# Changing a nanobody against a Knr4/Smi1-like protein

The target is a Knr4/Smi1-like domain-containing protein from Bacteroidia, and the sequence may cover just one domain of it.

Target sequence: MGIKFYDTEKAISKFDFENIEKILTFRLPEEYKTHLLMYNGGRCKPNIFSFIEEGKISKSSIDWFLAIYEGKYDNLNTYINMYKFEQKRIPFYLVPIAHDAGGNLICISCSESDYGYIYFWDHEKEQNHAHTDYWGNIYLIDKSFNRFITNLKFK

Starting nanobody: QVQLQESGGGLVQAGGSLRLSCAASGRTRIIYLMGWFRQAPGKEREFVAAVQLSDGSTYNADSVKGRFTISRDNAKNTVSLQMNSLKPEDTAVYYCAAYTLPSRSLERPNYWGQGTQVTVSS

Co-folded model of the target and the binder:
């Protein structure tokens, strides 16, 4: 039983990543870029994922994957600019790739130590980082984008 | 993080008008949209109206179009809901809501107020 992707935006090409990666100053993982070339943003079913949050299993759902397009909403460039550069609310090497219904982010790491790892960013547990590098609101979901996708459940 | 406080609820006769206000405090610069939901007894909370703080774009549920007008005052970090031509079915607890994500999904705001009662008598 496969995963259905729908409500995707107009297809993109590999050249659409050049501007984003220039702004980021690092490369996005190839598994994620391959997905975007096939499914530019949108929604999916199944869409439920699990992760360990402070010793307990937590679940959430993908609401929208972010798209490379000119639209105002669920836009990858907009989320990168807003969360990373304007508001500085996520670590330097994390890139938002989707969100859930509750205002939380799904992010992919571009750091050498955990390249391609998928993280949940919990907006309710966000802390002021003006005086600390501690990130106490970020939880590992999966160790690659393809594992993240293949592990999605209906419940 | 973000706190929302409603005011302006009360009792009003059918056909009357009421104006709700919501003040935001805390980390208000992360708010993208502010709006209103309502919940009648025994029903699920439903979207009423929202306004984008940066450009004033508004969104209204079909059930209130032409009767309710949402507006913003960015200097005071407030939004208001002008409710005209009120009907008994508008009776509900009205909740202020804030969104910090630029998303097409309006079903789940990121922050909620405590709610204010609006009662429309016939």
């Amino acid at each position: 039983m496969g995963i259905k992707f729908y409500d995707t935006e107009k297809a993109i090409s590999k050249f659409d990543f050049e501007n984003i990666e220039k702004i980021l100053t690092f490369r996005l993982p190839e598994e994620y870029k391959t997905h975007l070339l096939m499914y530019n943003g949108g929604r999916c079913k199944p869409n439920i994922f699990s992760f360990i949050e402070e010793g307990k299993i937590s679940k959430s759902s993908i609401d929208w994957f972010l798209a490379i397009y000119e639209g105002k909403y669920d836009n990858l460039n907009t989320y990168i600019n807003m969360y990373k550069f304007e508001q500085k609310r996520i670590p330097f090497y994390l890139v938002p790739i989707a969100h859930d219904a509750g205002g939380n982010l799904i992010c992919i790491s571009c750091s050498e130590s955990d390249y391609g790892y998928i993280y949940f960013w919990d907006h309710e547990k966000e802390q002021n980082h003006a005086h600390t590098d501690y990130w106490g609101n970020i939880y590992l979901i999966d160790k690659s984008f393809n594992r993240f996708i293949t592990n999605l459940k209906f419940k | 993080q973000v706190q929302l406080q409603e005011s302006g609820g009360g009792l009003v006769q059918a056909g009357g008008s009421l104006r709700l206000s919501c003040a935001a405090s805390g980390r208000t610069r992360i708010i993208y949209l502010m709006g209103w939901f309502r919940q009648a007894p025994g029903k699920e909370r439903e979207f009423v109206a929202a306004v984008q703080l940066s450009d004033g774009s508004t969104y209204n549920a079909d059930s209130v179009k032409g009767r309710f007008t949402i507006s913003r005052d960015n200097a005071k970090n407030t939004v208001s809901l002008q409710m005209n031509s009120l009907k008994p079915e508008d009776t509900a607890v009205y909740y202020c809501a804030a969104y910090t994500l630029p998303s097409r999904s309006l079903e789940r705001p990121n922050y909620w107020g405590q709610g204010t009662q609006v009662t429309v008598s016939s």

The site on the target combines aromatic residues (W64, Y73, Y79, H99), acidic residues (E9, D63, D74) and loops containing G102, G103 and H123. The binder's CDR3 makes most of the contacts, with CDR1 near target R89 and CDR2 at target K72. Numbering is sequential along each chain and follows no antibody scheme.

All structures and outcomes here are computed predictions, plausible but untested by experiment. Each variant is built on the baseline, the best design so far, which is at first the starting nanobody.

## 1. R104L

Binder R104, in CDR3, forms salt bridges with target E9 and D74 and lies against W64, Y73 and D74. Its backbone also hydrogen bonds to D74. With leucine here, the binder is predicted to bind far more weakly than the baseline.

No reliable pose emerges. Leucine is shorter and uncharged, so the loss of the salt bridges is a likely cause.

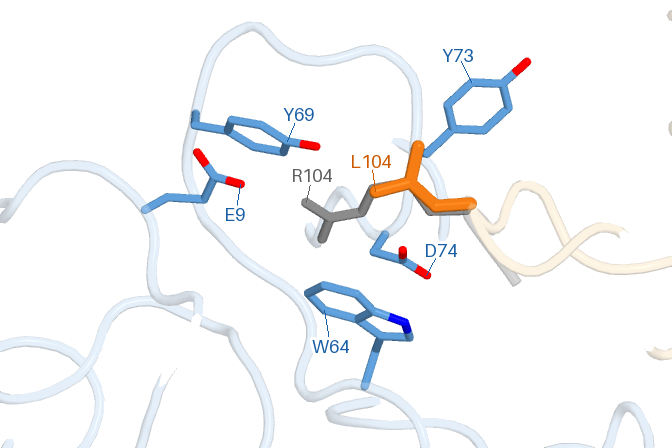
R104L, with the old side chain in gray, the new one in orange, and target E9, W64, Y73 and D74 in blue. Only one of the repeated predictions is pictured each time, with dashes for its possible hydrogen bonds; some don't hold up in repeat predictions, and the text doesn't count them.

## 2. S105K

Next along CDR3, binder S105 hydrogen bonds to target D63 and W64. Introducing lysine impairs predicted binding.

The variant cannot be placed on the target with confidence. A positive charge might seem suited to these acidic surroundings, but lysine is probably too long to stand in for a small hydroxyl.

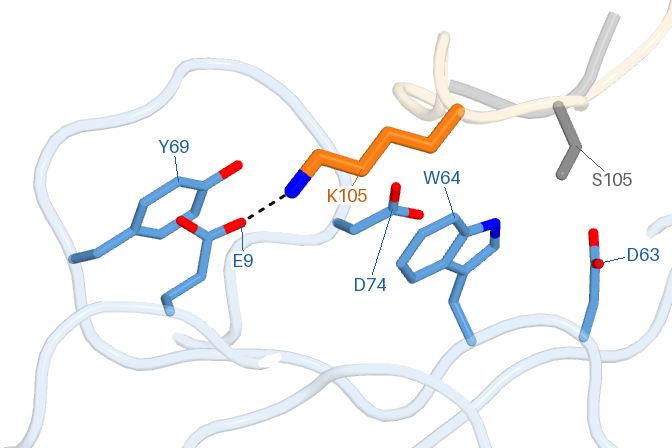
S105K beside target E9, D63, W64 and D74.

## 3. N110H

Binder N110, late in CDR3, hydrogen bonds to the backbone of target G102. The change to histidine moves predicted affinity upward, and N110H enters the baseline.

H110 rests against target G102 and G103 in place of that hydrogen bond. Glycines leave their backbone exposed, and a flat ring plausibly covers it better than a small amide does.

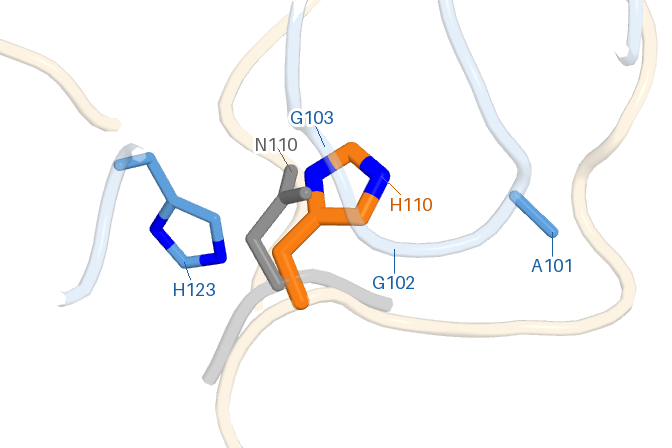
N110H with target G102, G103 and H123.

## 4. S103T

Binder S103, in the middle of CDR3, hydrogen bonds to target D74 and H99. The predicted outcome for threonine is a gain of affinity, so S103T is carried forward with N110H.

T103 keeps both bonds and adds packing against target H99. Elsewhere, binder R27 gains contacts with target H123 and E126, and binder Y59 bonds to target K72, while binder L101 leaves target Y83. The added methyl probably fills a little space and steadies the hydroxyl.

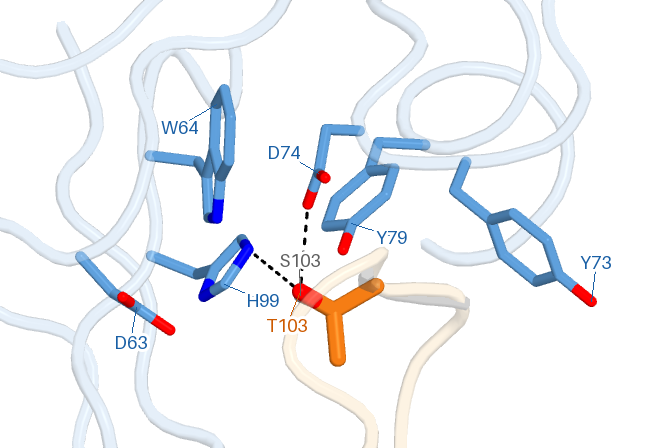
S103T among target W64, D74, Y79 and H99.

## 5. L101F

Binder L101, in CDR3, nestles against target Y79, H99 and G103. The computed verdict on phenylalanine is strongly detrimental, and leucine stays.

F101 retains those partners and also reaches target G102, while binder R27 loses contacts with target H123 and E126. The contacts do not readily explain so large a loss, though the rigid ring may fit with strain.

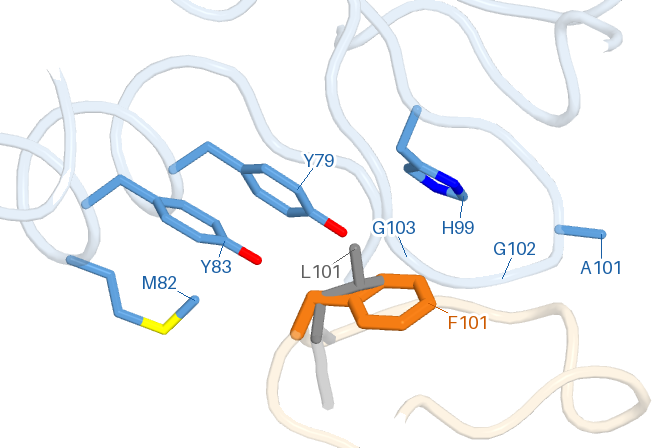
L101F with target Y79, H99, G102 and G103.

## 6. L101Y

The same leucine, touching target Y79, H99 and G103, now becomes tyrosine. With this change, the modelled complex is much weaker.

There is no dependable pose to inspect. Since both aromatic replacements fare badly, the space probably suits a smaller, aliphatic side chain.

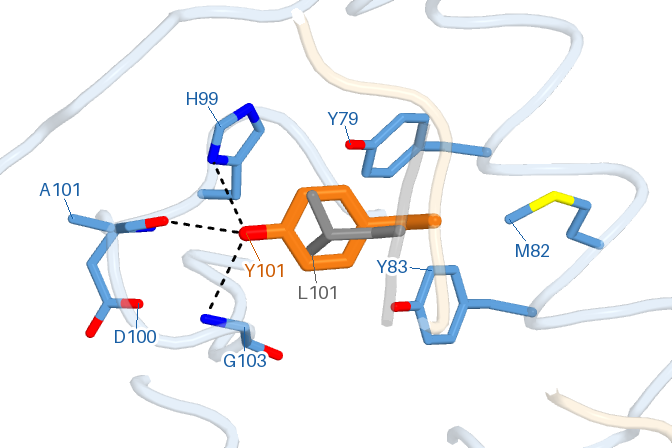
L101Y near target Y79, Y83, H99 and G103.

## 7. T103Q

Binder T103 hydrogen bonds to target D74 and H99 and leans on the latter. With glutamine instead, the binder is expected to bind more weakly than the baseline.

Q103 still touches target H99 but makes neither bond, and binder S105 loses its bonds to target D63 and W64. The longer side chain apparently misplaces its polar group and disturbs the neighbouring network.

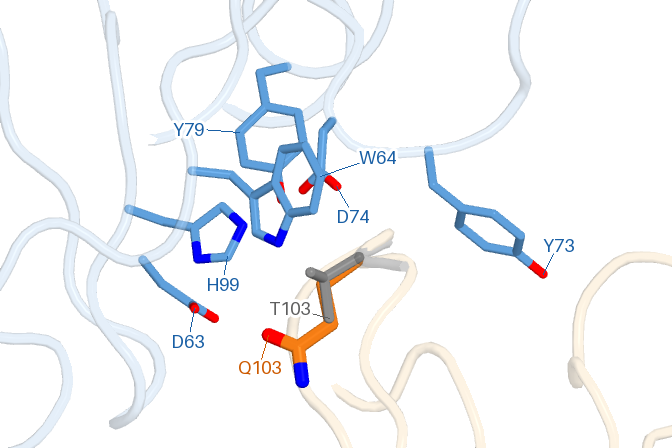
T103Q with target D63, W64, D74 and H99.

## 8. H110Q

Binder H110 covers target G102 and G103. Putting glutamine here impairs predicted binding, so histidine is retained.

Q110 contacts target G103 and H123 but leaves G102, and several CDR1 and CDR2 contacts rearrange. Histidine has now outperformed both amides, which suggests that its ring suits the glycine surface.

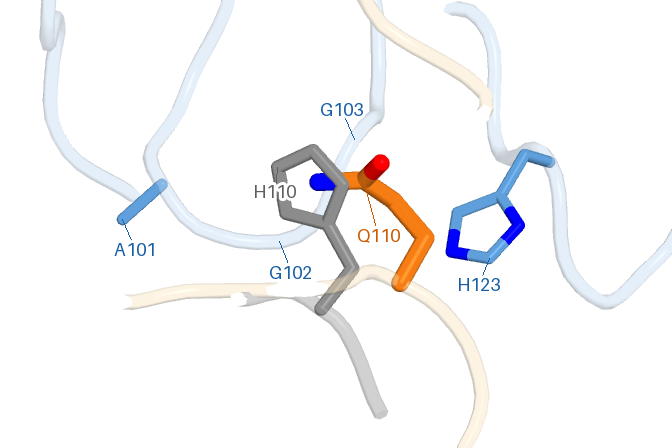
H110Q beside target G102, G103 and H123.

## 9. R104S

Serine replaces binder R104, which pairs with target E9 and D74 and lies along W64 and Y73. Predicted affinity moves sharply downward.

No convincing bound arrangement is found. Serine is polar but has neither the reach nor the charge of arginine, so polarity alone seems insufficient.

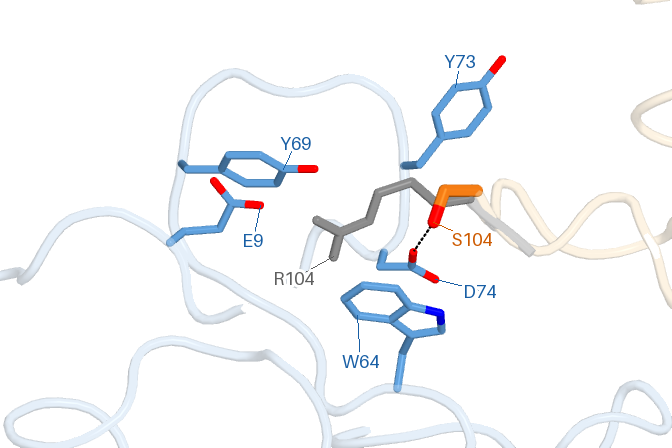
R104S with target E9, W64, Y73 and D74.

## 10. T103L

Binder T103, the hydrogen-bond partner of target D74 and H99, becomes leucine. The predicted outcome is a large loss of affinity.

The pose shifts, L103 only grazes target Y73, and binder Q52 loses its bond to target K72. Leucine adds bulk and removes the hydroxyl, probably a poor match for a confined polar spot.

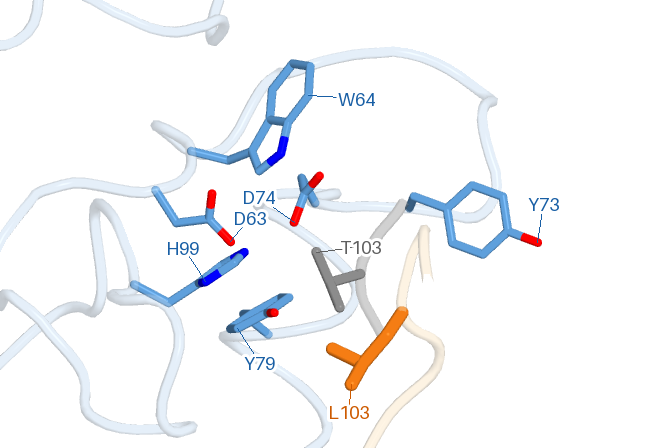
T103L among target Y73, D74 and H99.

## 11. R104N

Asparagine takes the place of binder R104, with its salt bridges to target E9 and D74 and its aromatic contacts. In the prediction, this variant is strongly detrimental.

N104 still lies against target W64 and Y73 and hydrogen bonds to D74 through both side chain and backbone. The salt bridges are gone, however. With so much else preserved, charge is the likely missing ingredient.

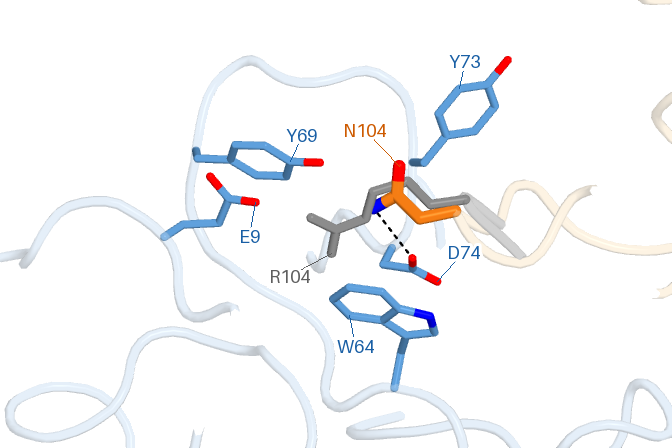
R104N beside target E9, W64, Y73 and D74.

## 12. R104K

Binder R104, bridging target E9 and D74 alongside W64 and Y73, now becomes lysine. The modelled complex is about as tight as before, and the baseline keeps arginine.

K104 retains the salt bridge to target E9, the contact with W64 and the backbone bond to D74, though it no longer pairs with D74's charge. A long, positive side chain that reaches E9 thus appears to be the main requirement.

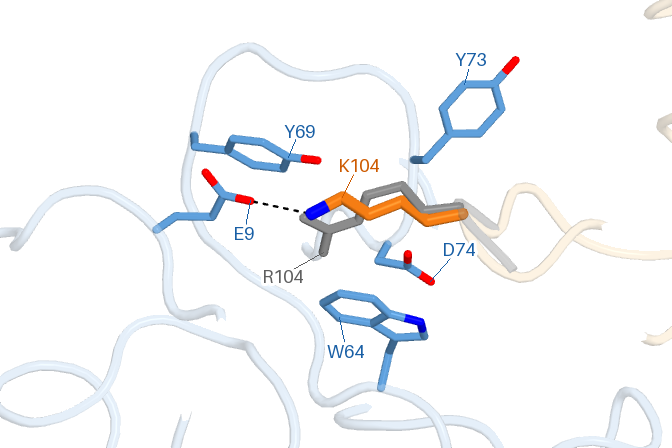
R104K with target E9, W64 and D74.

## 13. T100V

In the baseline, CDR3 residue T100 only brushes target Y83, G103 and H123. With valine, the binder is predicted to bind more strongly, and T100V joins the baseline.

V100 settles against target G103 and H123, and binder S57 gains a hydrogen bond to target K72. Valine has threonine's shape with a methyl in place of the hydroxyl, so better nonpolar packing is a reasonable explanation.

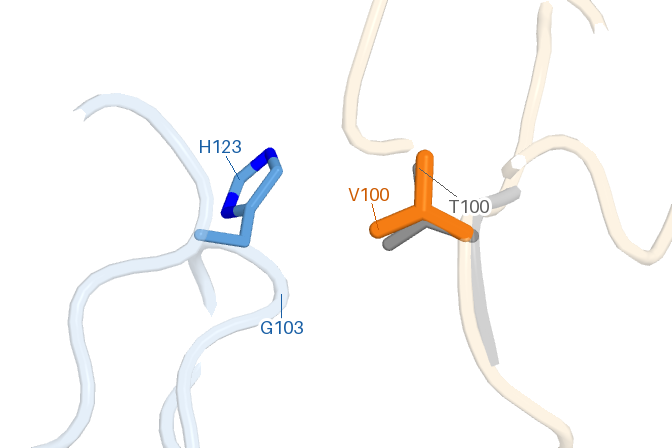
T100V with target G103 and H123.

## 14. S105P

Binder S105 still hydrogen bonds to target D63 and W64. Introducing proline impairs computed binding, so serine remains.

P105 touches target Y73 and makes neither bond. Binder E107 gains a salt bridge to target R43, but binder D55 and S57 let go of target K72. As with lysine, losing the hydroxyl is a likely cost, and proline may also constrain the loop.

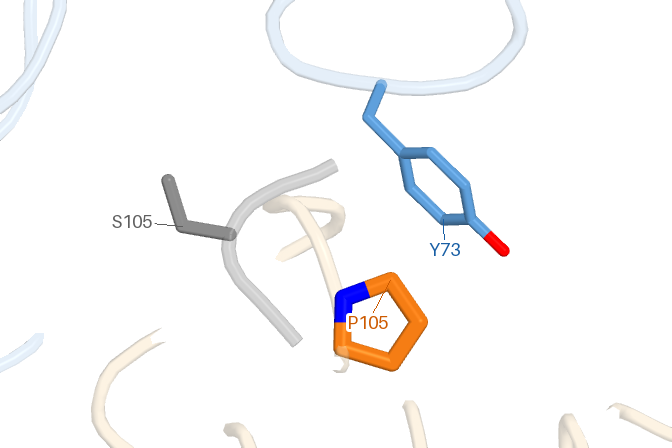
S105P near target Y73, with the old binder laid onto the new pose.

## 15. L33T

Binder L33, in CDR1, makes only glancing contact with target Y73. The change to threonine moves predicted affinity in no clear direction, and it is not kept.

T33 has no consistent target contact, and binder P102 loses its packing against target Y73. Position 33 probably contributes little with either side chain.

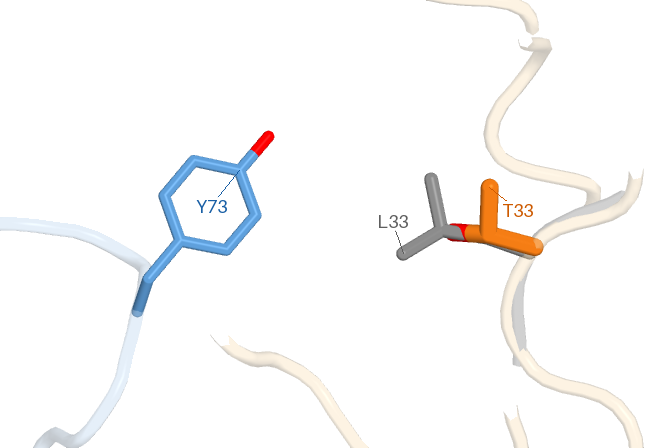
L33T beside target Y73.

## 16. Y111K

Binder Y111, at the end of CDR3, hydrogen bonds to target H123 and E124. The predicted outcome for lysine is essentially no change in affinity, and tyrosine stays.

K111 bonds to and rests against target H123 and forms a salt bridge with E124. One set of polar contacts seems to replace another of similar value.

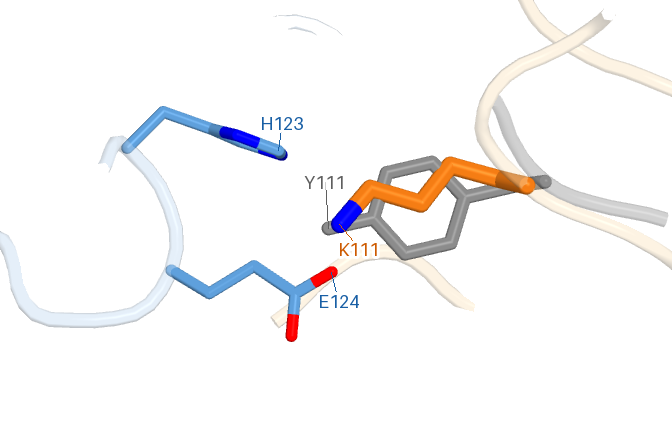
Y111K with target H123 and E124.

## What this target wants from a binder

The best design carries T100V, S103T and N110H. It is predicted to bind far better than the starting nanobody, and its interface is modelled with confidence.

Final sequence: QVQLQESGGGLVQAGGSLRLSCAASGRTRIIYLMGWFRQAPGKEREFVAAVQLSDGSTYNADSVKGRFTISRDNAKNTVSLQMNSLKPEDTAVYYCAAYVLPTRSLERPHYWGQGTQVTVSS

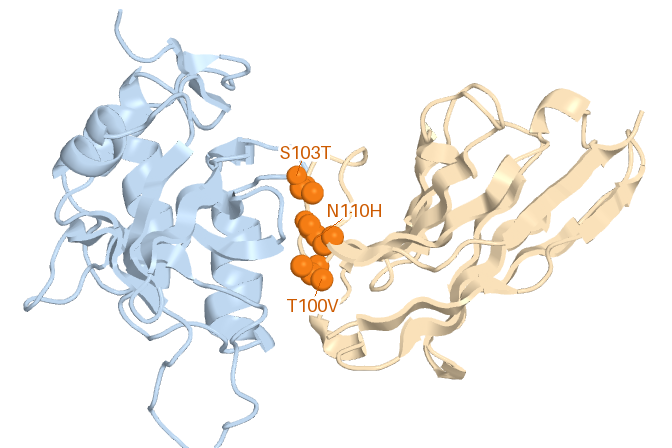
The whole final complex, with the target in pale blue, the binder in pale orange and the changed side chains V100, T103 and H110 as orange spheres.

The predictions favor an interface carried by CDR3. Binder position 104 needs a long positive side chain, arginine or lysine, that reaches target E9. Small hydroxyl residues suit its neighbours: threonine at 103 for target D74 and H99, and serine at 105 for target D63 and W64.

Around this polar core, the predictions favor compact packing: binder V100 against target G103 and H123, binder L101 against target Y79 and H99, and binder H110 over the target's glycine pair. Binder P102 and the CDR2 residues that hold target K72 also make contacts, but their preferences are untested. Binder positions 33 and 111 each tolerate the one replacement tried.

The binder changes to avoid, by these predictions, are neutral residues at 104, aromatic rings at 101, side chains larger than threonine at 103, lysine or proline at 105, and amides in place of histidine at 110.